Designing a minibinder for a plant leucine-rich repeat protein

The target is the leucine-rich repeat-containing N-terminal plant-type domain-containing protein from fabids.

Target sequence: MQALLAFKQGLVDDENSLLSWGREAQNKDCCQWAGVYCNNQTGHVIKLDLGDQSLQGKISPKLIHLQHLEYLNLSFNNFSWSKIPDFIGSLSNLIYLDLSYANFGGQIPNQLGNLTHLQYLDLSFNGYSVIAPENSCTKPQLAL

Starting binder: EDSLLARLLKALLEELNSDDFSGNNIHIVLYREDDDGHSRIIPKFIFREDEDNEEAIRKLKELFKKFKDENDDEDTEIEQRFIFVPRER

In silico complex, binder last:
Amino acid sequence: MQALLAFKQGLVDDENSLLSWGREAQNKDCCQWAGVYCNNQTGHVIKLDLGDQSLQGKISPKLIHLQHLEYLNLSFNNFSWSKIPDFIGSLSNLIYLDLSYANFGGQIPNQLGNLTHLQYLDLSFNGYSVIAPENSCTKPQLAL
Amino acid sequence: EDSLLARLLKALLEELNSDDFSGNNIHIVLYREDDDGHSRIIPKFIFREDEDNEEAIRKLKELFKKFKDENDDEDTEIEQRFIFVPRER
Repeated sequence: MQALLAFKQGLVDDENSLLSWGREAQNKDCCQWAGVYCNNQTGHVIKLDLGDQSLQGKISPKLIHLQHLEYLNLSFNNFSWSKIPDFIGSLSNLIYLDLSYANFGGQIPNQLGNLTHLQYLDLSFNGYSVIAPENSCTKPQLAL
Repeated sequence: EDSLLARLLKALLEELNSDDFSGNNIHIVLYREDDDGHSRIIPKFIFREDEDNEEAIRKLKELFKKFKDENDDEDTEIEQRFIFVPRER
């Protein structure tokens, strides 16, 4: 699934938690990838369970293409003070959303209120009042 | 077909973003609990005891009072919980 590969590409995966994603010929079926679960009848991706995988980076906007997603767990990762993307509210089939302990920053997007099927939401233990430091990693040696 | 939970979440997010809770680390868990023909939505708000939470709690209590008045003809109860935790043990 190209959306999942774009998601992987946007992350730093130092522990190779996503090693099974698209690296081998027998793993061309994304339904066999670690943390990816599909509907047995339709083959659509319905669950993405990536909690506590030591992932860093930002959520790729290409994830919006997983329109049938019902379960998303990205808890206990490090999204580097990035904002929870507005497009999460477009994943209208979500029933379960866990973004806790994931180092998100900024404000919680109002678009999450569009998730009409939601039955569980955990946004706890992030830094929503914290603005990510601009260029903190790109100007360590510049003397001003 | 907005569910009651989705309507509540929308009202909560409008309040939280309009009032700027940026100085408070607001911890929100929302879940639906079905118990033998009776449904509940349980919004849990986790506050640290060593922070100034008075205004946030007041605003949330007003929001739930208004929301329940406007949506009280549903078969689902809303039982908000305010949980206070000490700083780290």

Every structure and effect on binding described here comes from computation, not from experiment.

Variant 1. How do L13F and I28Y look for binding?

Prediction: Unremarkable, with binding about unchanged. Binder Phe13 keeps leucine's contacts with target Ile108 and Leu112 but trades Asn110 for Leu123. Binder Tyr28 adds packing against target Ile108 and Leu123, while contacts with Thr116 and Tyr120 disappear elsewhere. The starting binder remains the reference, the design each variant is built on and compared with.

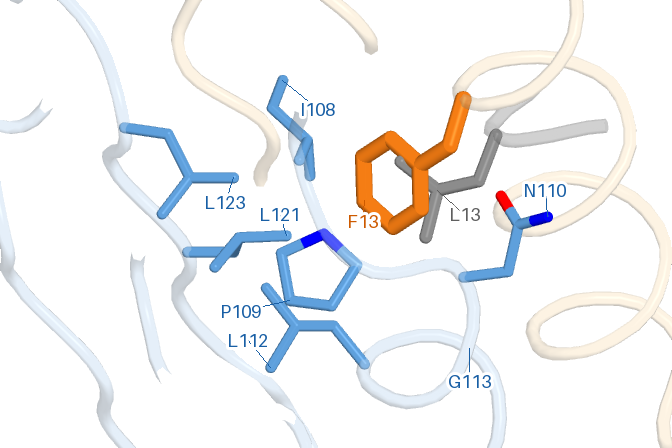
L13F near target Ile108, Leu112 and Leu123, with the old side chain gray, the new one orange and target residues blue. These views use one predicted model apiece and draw its polar contacts as dashes; only those that persist from model to model count as bonds in the text.

Variant 2. Do L13Y and N17H make the binder–target association less stable?

Prediction: Yes, it becomes less stable. In the reference, binder Leu13 rests against target Ile108, Asn110 and Leu112, and binder Asn17 hydrogen-bonds to target Asn110 and the Ile108 backbone. The larger rings may not fit here, but the variant cannot be placed reliably, so its contacts are unknown.

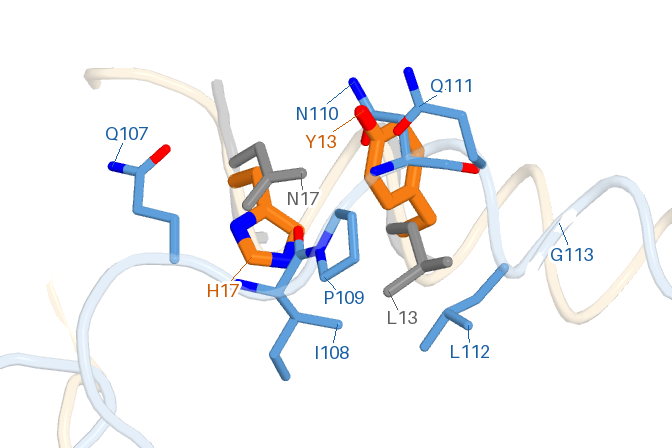
L13Y and N17H overlaid on the reference pose, near target Ile108, Asn110 and Leu112.

Variant 3. True or false: D2Y and S22Q would cost the binder some of its binding.

Prediction: False; binding is retained. Binder Tyr2 lies against target Thr116, which aspartate only grazed, to no evident benefit. Binder loop position 22 makes no lasting contact with either side chain.

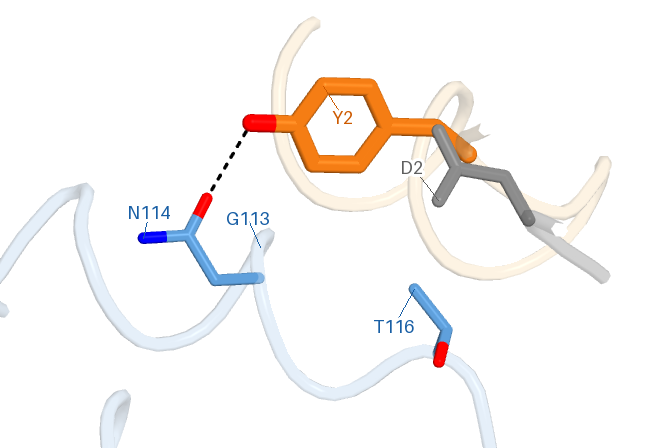
D2Y near target Gly113, Asn114 and Thr116.

Variant 4. Is the effect of A6Y and I28V on affinity positive, negative, or null?

Prediction: Negative. In the reference, binder Ala6 sits against target Thr116, and binder Ile28 shares a backbone hydrogen bond with target Leu123. Tyrosine may be too bulky for alanine's place, though no dependable model of the complex emerges to confirm it.

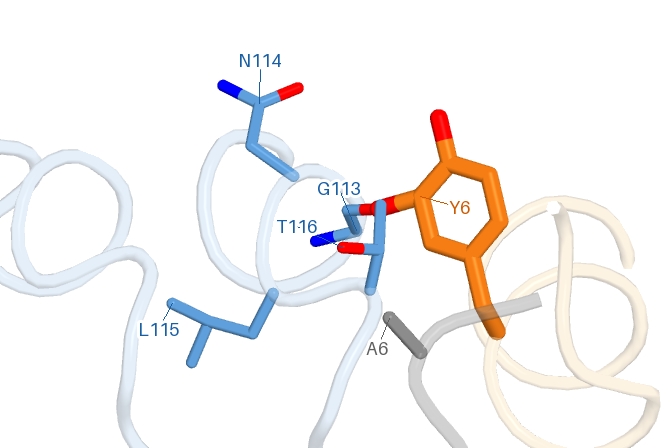
A6Y near target Gly113 and Thr116.

Variant 5. If you tried V29H and I46F, what outcome for binding would you anticipate?

Prediction: Essentially no change. The binder shifts, and its His29 keeps valine's contact with target Asp122 but loses Tyr120. Binder Phe46 presses against target Ser124 and Phe125, where isoleucine only brushed Phe125. Gain and loss may cancel.

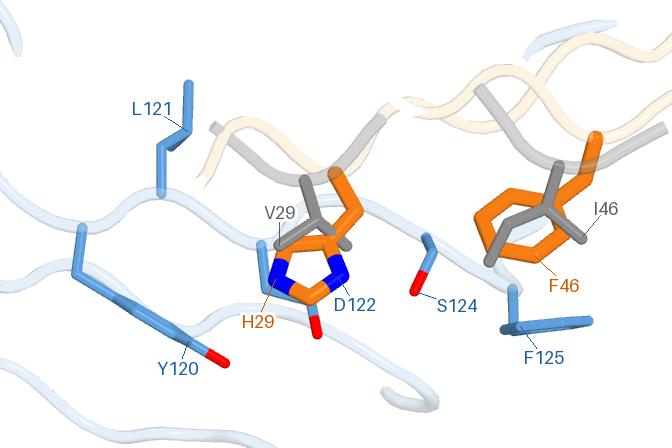
V29H and I46F near target Tyr120, Asp122, Ser124 and Phe125.

Variant 6. How do L5K and I28V look for binding?

Prediction: Unremarkable; binding stays about level. Binder Lys5 exchanges leucine's packing against target Leu118 for hydrogen bonds to the Thr116 and Leu118 backbones. The binder moves, and its Val28 loses the backbone bond to target Leu123. Tolerance of I28V here points toward A6Y as the trouble in variant 4.

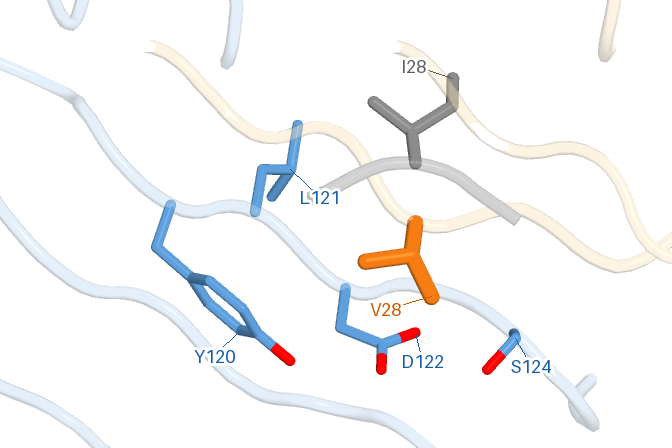
I28V near target Leu121, Asp122 and Ser124.

Variant 7. Do A6S and V29K make the association less stable?

Prediction: No, it becomes more stable. Binder Ser6 stays against target Thr116 and adds a hydrogen bond to the Gly113 backbone. Binder Lys29 keeps valine's packing against target Tyr120 and Asp122 and also hydrogen-bonds to Tyr120. The binder resettles, its Ile28 gaining a backbone bond to target Ser124. Either new polar group could account for the gain. This variant becomes the reference.

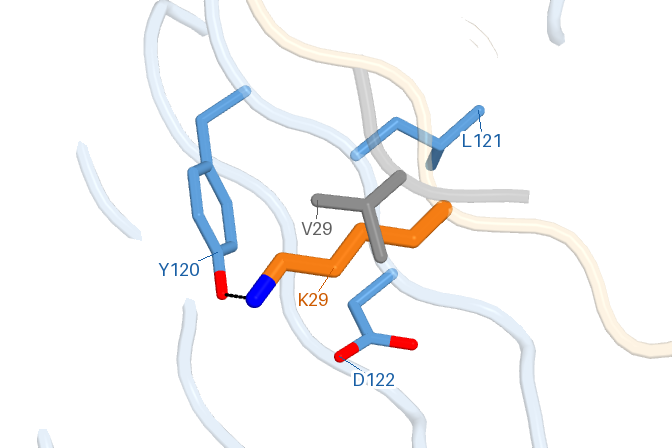
V29K near target Tyr120 and Asp122.

Variant 8. True or false: L9V and I46L would cost the binder some binding.

Prediction: True, binding weakens. Binder Leu9 spans target Leu112, Gly113 and Leu121, whereas the shorter valine reaches only Leu121, and binder Ser6 loses its hydrogen bond. Binder position 46 still meets target Phe125, so L9V is the likelier cause.

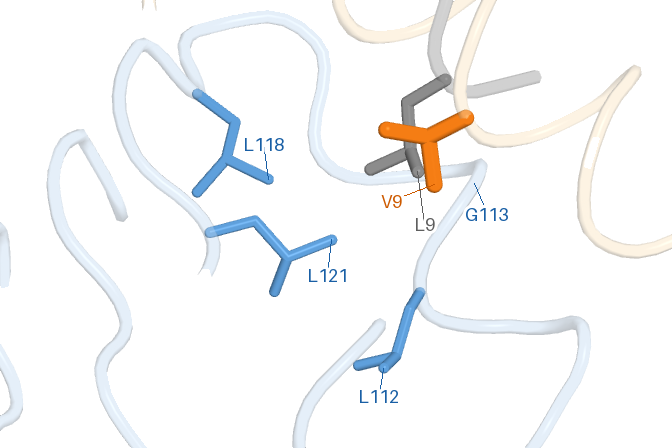
L9V near target Leu112, Gly113 and Leu121.

Variant 9. Is the effect of L30W and R32D on affinity positive, negative, or null?

Prediction: Strongly negative. Binder Leu30 and Arg32 form backbone hydrogen bonds with target Leu121 and Gln119, respectively. These vanish as the binder shifts, as does its Lys29 bond to target Tyr120. Binder Trp30 does touch target Leu121, but apparently cannot make up for the broken strand pairing.

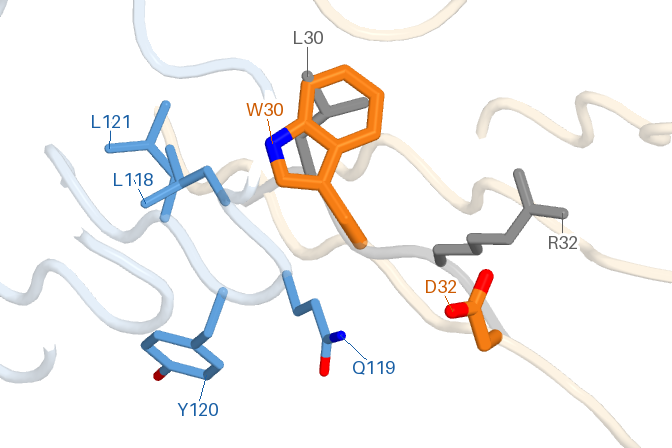
L30W and R32D near target Gln119 and Leu121, with the old binder overlaid on the new pose.

Variant 10. If you tried N24D and N25V, what would you anticipate for binding?

Prediction: A decline. The binder's loop asparagines only skim target Asn126, Ser129 and Val130, and their replacements make no stable contact. The cost may be indirect: binder His27 and Ile28 lose bonds to the target backbone at Phe125 and Ser124, and binder Ile46 leaves target Phe125. A new bond from binder His27 to target Ser124 seems insufficient.

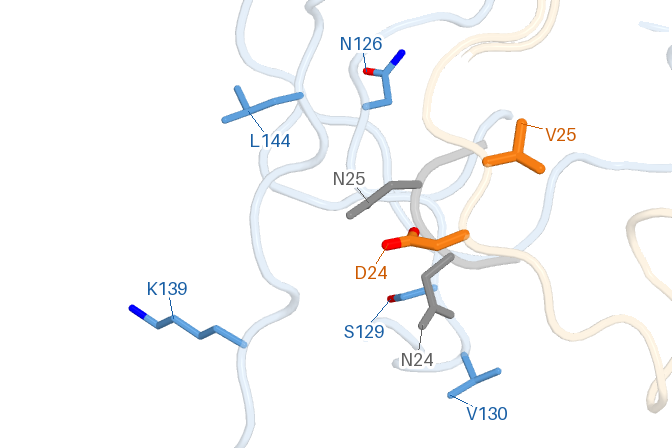
N24D and N25V with target Asn126, Ser129 and Val130.

Variant 11. How do I28L and L30M look for binding?

Prediction: Promising, as binding improves. Binder Leu28 keeps the backbone bonds to target Leu123 and Ser124, and binder Met30 stays paired with target Leu121, while binder Ser6 loses its bond to target Gly113. The contacts do not explain the gain. Both mutations join the reference.

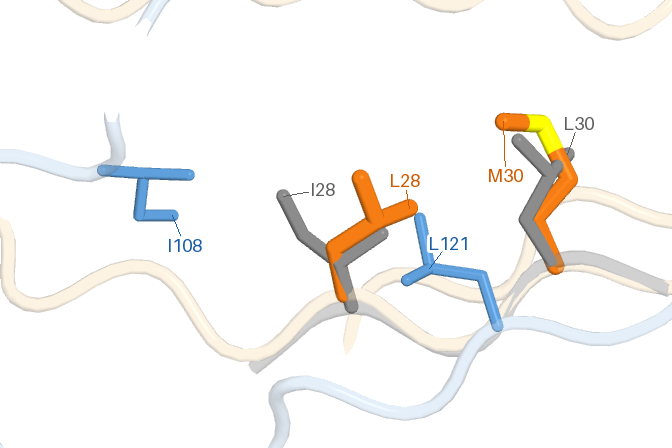
I28L and L30M near target Ile108 and Leu121.

Variant 12. Do L5F and I26L make the association less stable?

Prediction: No, stability increases. Binder Phe5 covers target Leu118 and Gln119, as leucine did, and also reaches Tyr120. Binder position 26 only grazes target Tyr128 either way, so the broader aromatic side chain is the likelier contributor. This variant is now the reference.

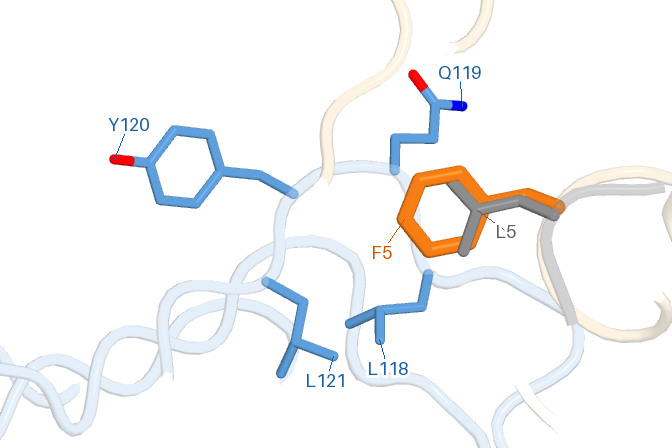
L5F near target Leu118, Gln119 and Tyr120.

Variant 13. True or false: H27K and R32K would cost the binder some binding.

Prediction: False; binding holds. Binder Lys32 preserves arginine's contacts with target Gln119. Binder Lys27 gives up histidine's packing against target Ser124 and Phe125 and its bond to the Phe125 backbone. The binder shifts, perhaps compensating as its Asn25 meets target Gln107 and its Leu26 meets target Gly105 and Ile108.

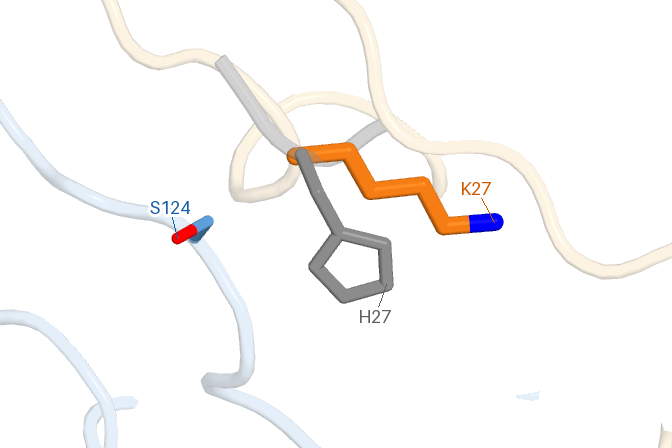
H27K near target Ser124, with the old binder overlaid on the new pose.

Variant 14. Is the effect of L13F and K29I on affinity positive, negative, or null?

Prediction: Negative, by a wide margin. Binder Ile29 still lies against target Tyr120 and Asp122 but cannot supply lysine's hydrogen bond. Binder Phe13 leaves target Asn110 for Leu121 and Leu123, and binder Leu9 loses target Leu112. Since L13F was tolerated in variant 1, suspicion falls on K29I, although phenylalanine may fit less well among its present neighbors.

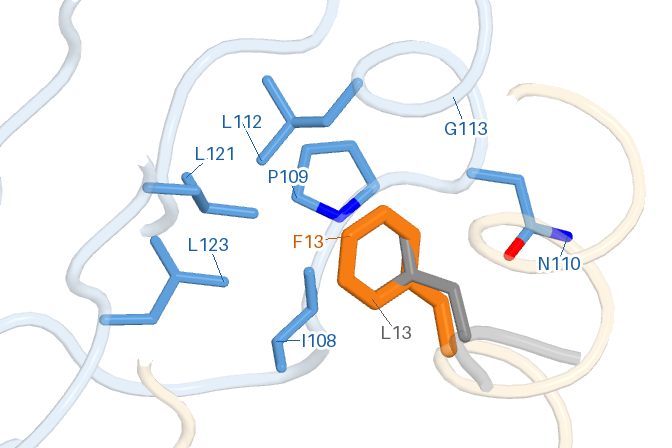
L13F near target Ile108, Leu112, Leu121 and Leu123.

Variant 15. If you tried K10Q and M30W, what would you anticipate for binding?

Prediction: A steep decline. Binder Gln10 stays against target Gly113 and adds a hydrogen bond to its backbone. Binder Trp30, however, switches backbone partner from target Leu121 to Gln119, which loses its bond to binder Arg32. Target Tyr120 loses both its bond to binder Lys29 and its contact with binder Tyr31. As in variant 9, tryptophan's bulk plausibly disrupts the strand pairing.

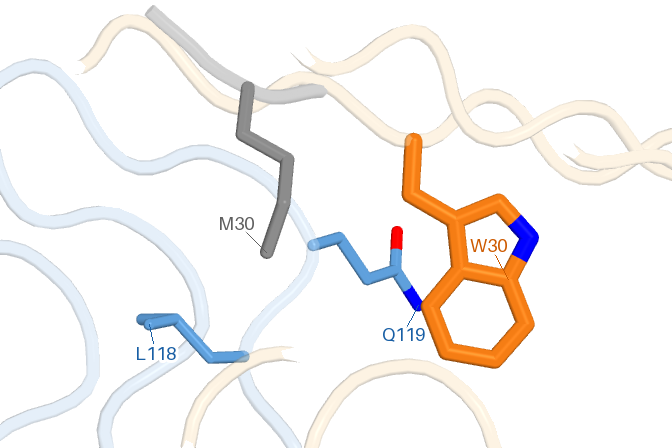
M30W near target Leu118 and Gln119, with the old binder overlaid on the new pose.

Variant 16. How do D19N and Y31T look for binding?

Prediction: Unremarkable, with binding much the same. Binder position 19 has no regular target partner before or after, and binder Thr31 touches target Tyr120 as tyrosine did. New contacts elsewhere, including a salt bridge from binder Lys29 to target Asp122, bring no net benefit. The reference stands.

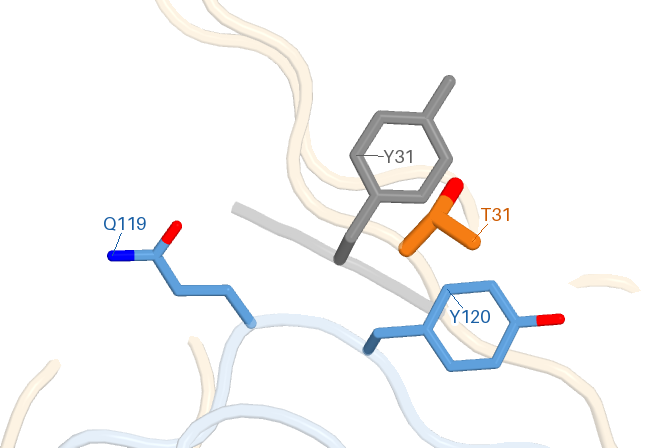
Y31T near target Gln119 and Tyr120.

The best design overall is variant 12, which carries L5F, A6S, I26L, I28L, V29K and L30M and is predicted to bind far better than the starting binder.

Final binder: EDSLFSRLLKALLEELNSDDFSGNNLHLKMYREDDDGHSRIIPKFIFREDEDNEEAIRKLKELFKKFKDENDDEDTEIEQRFIFVPRER

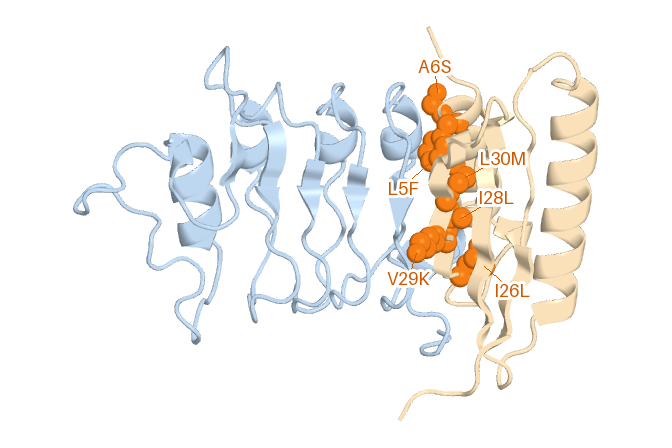
The final complex, with the target pale blue, the binder pale orange and side chains that differ from the start as orange spheres.

The predictions favor a binder that holds this target with a helix and a strand. On the helix, they favor aromatic Phe5 against target Leu118 through Tyr120, a small residue such as serine at position 6, and leucines at 9 and 13 over the hydrophobic target residues Ile108, Leu112 and Leu121. Binder Asn17 adds hydrogen bonds to target Ile108 and Asn110.

On the strand, they favor backbone pairing of binder positions 28, 30 and 32 with the target between Gln119 and Ser124, with binder Leu28 and Met30 flanking a Lys29 that hydrogen-bonds to target Tyr120. Binder positions 27 and 31 appear more forgiving, and 32 accepts lysine.

The clearest thing to avoid in the binder is tryptophan at 30. The predictions also discourage bulk at 6, a shorter side chain at 9, isoleucine at 29, L13Y with N17H, and N24D with N25V. Because the mutations came in pairs, each single-position preference remains an inference.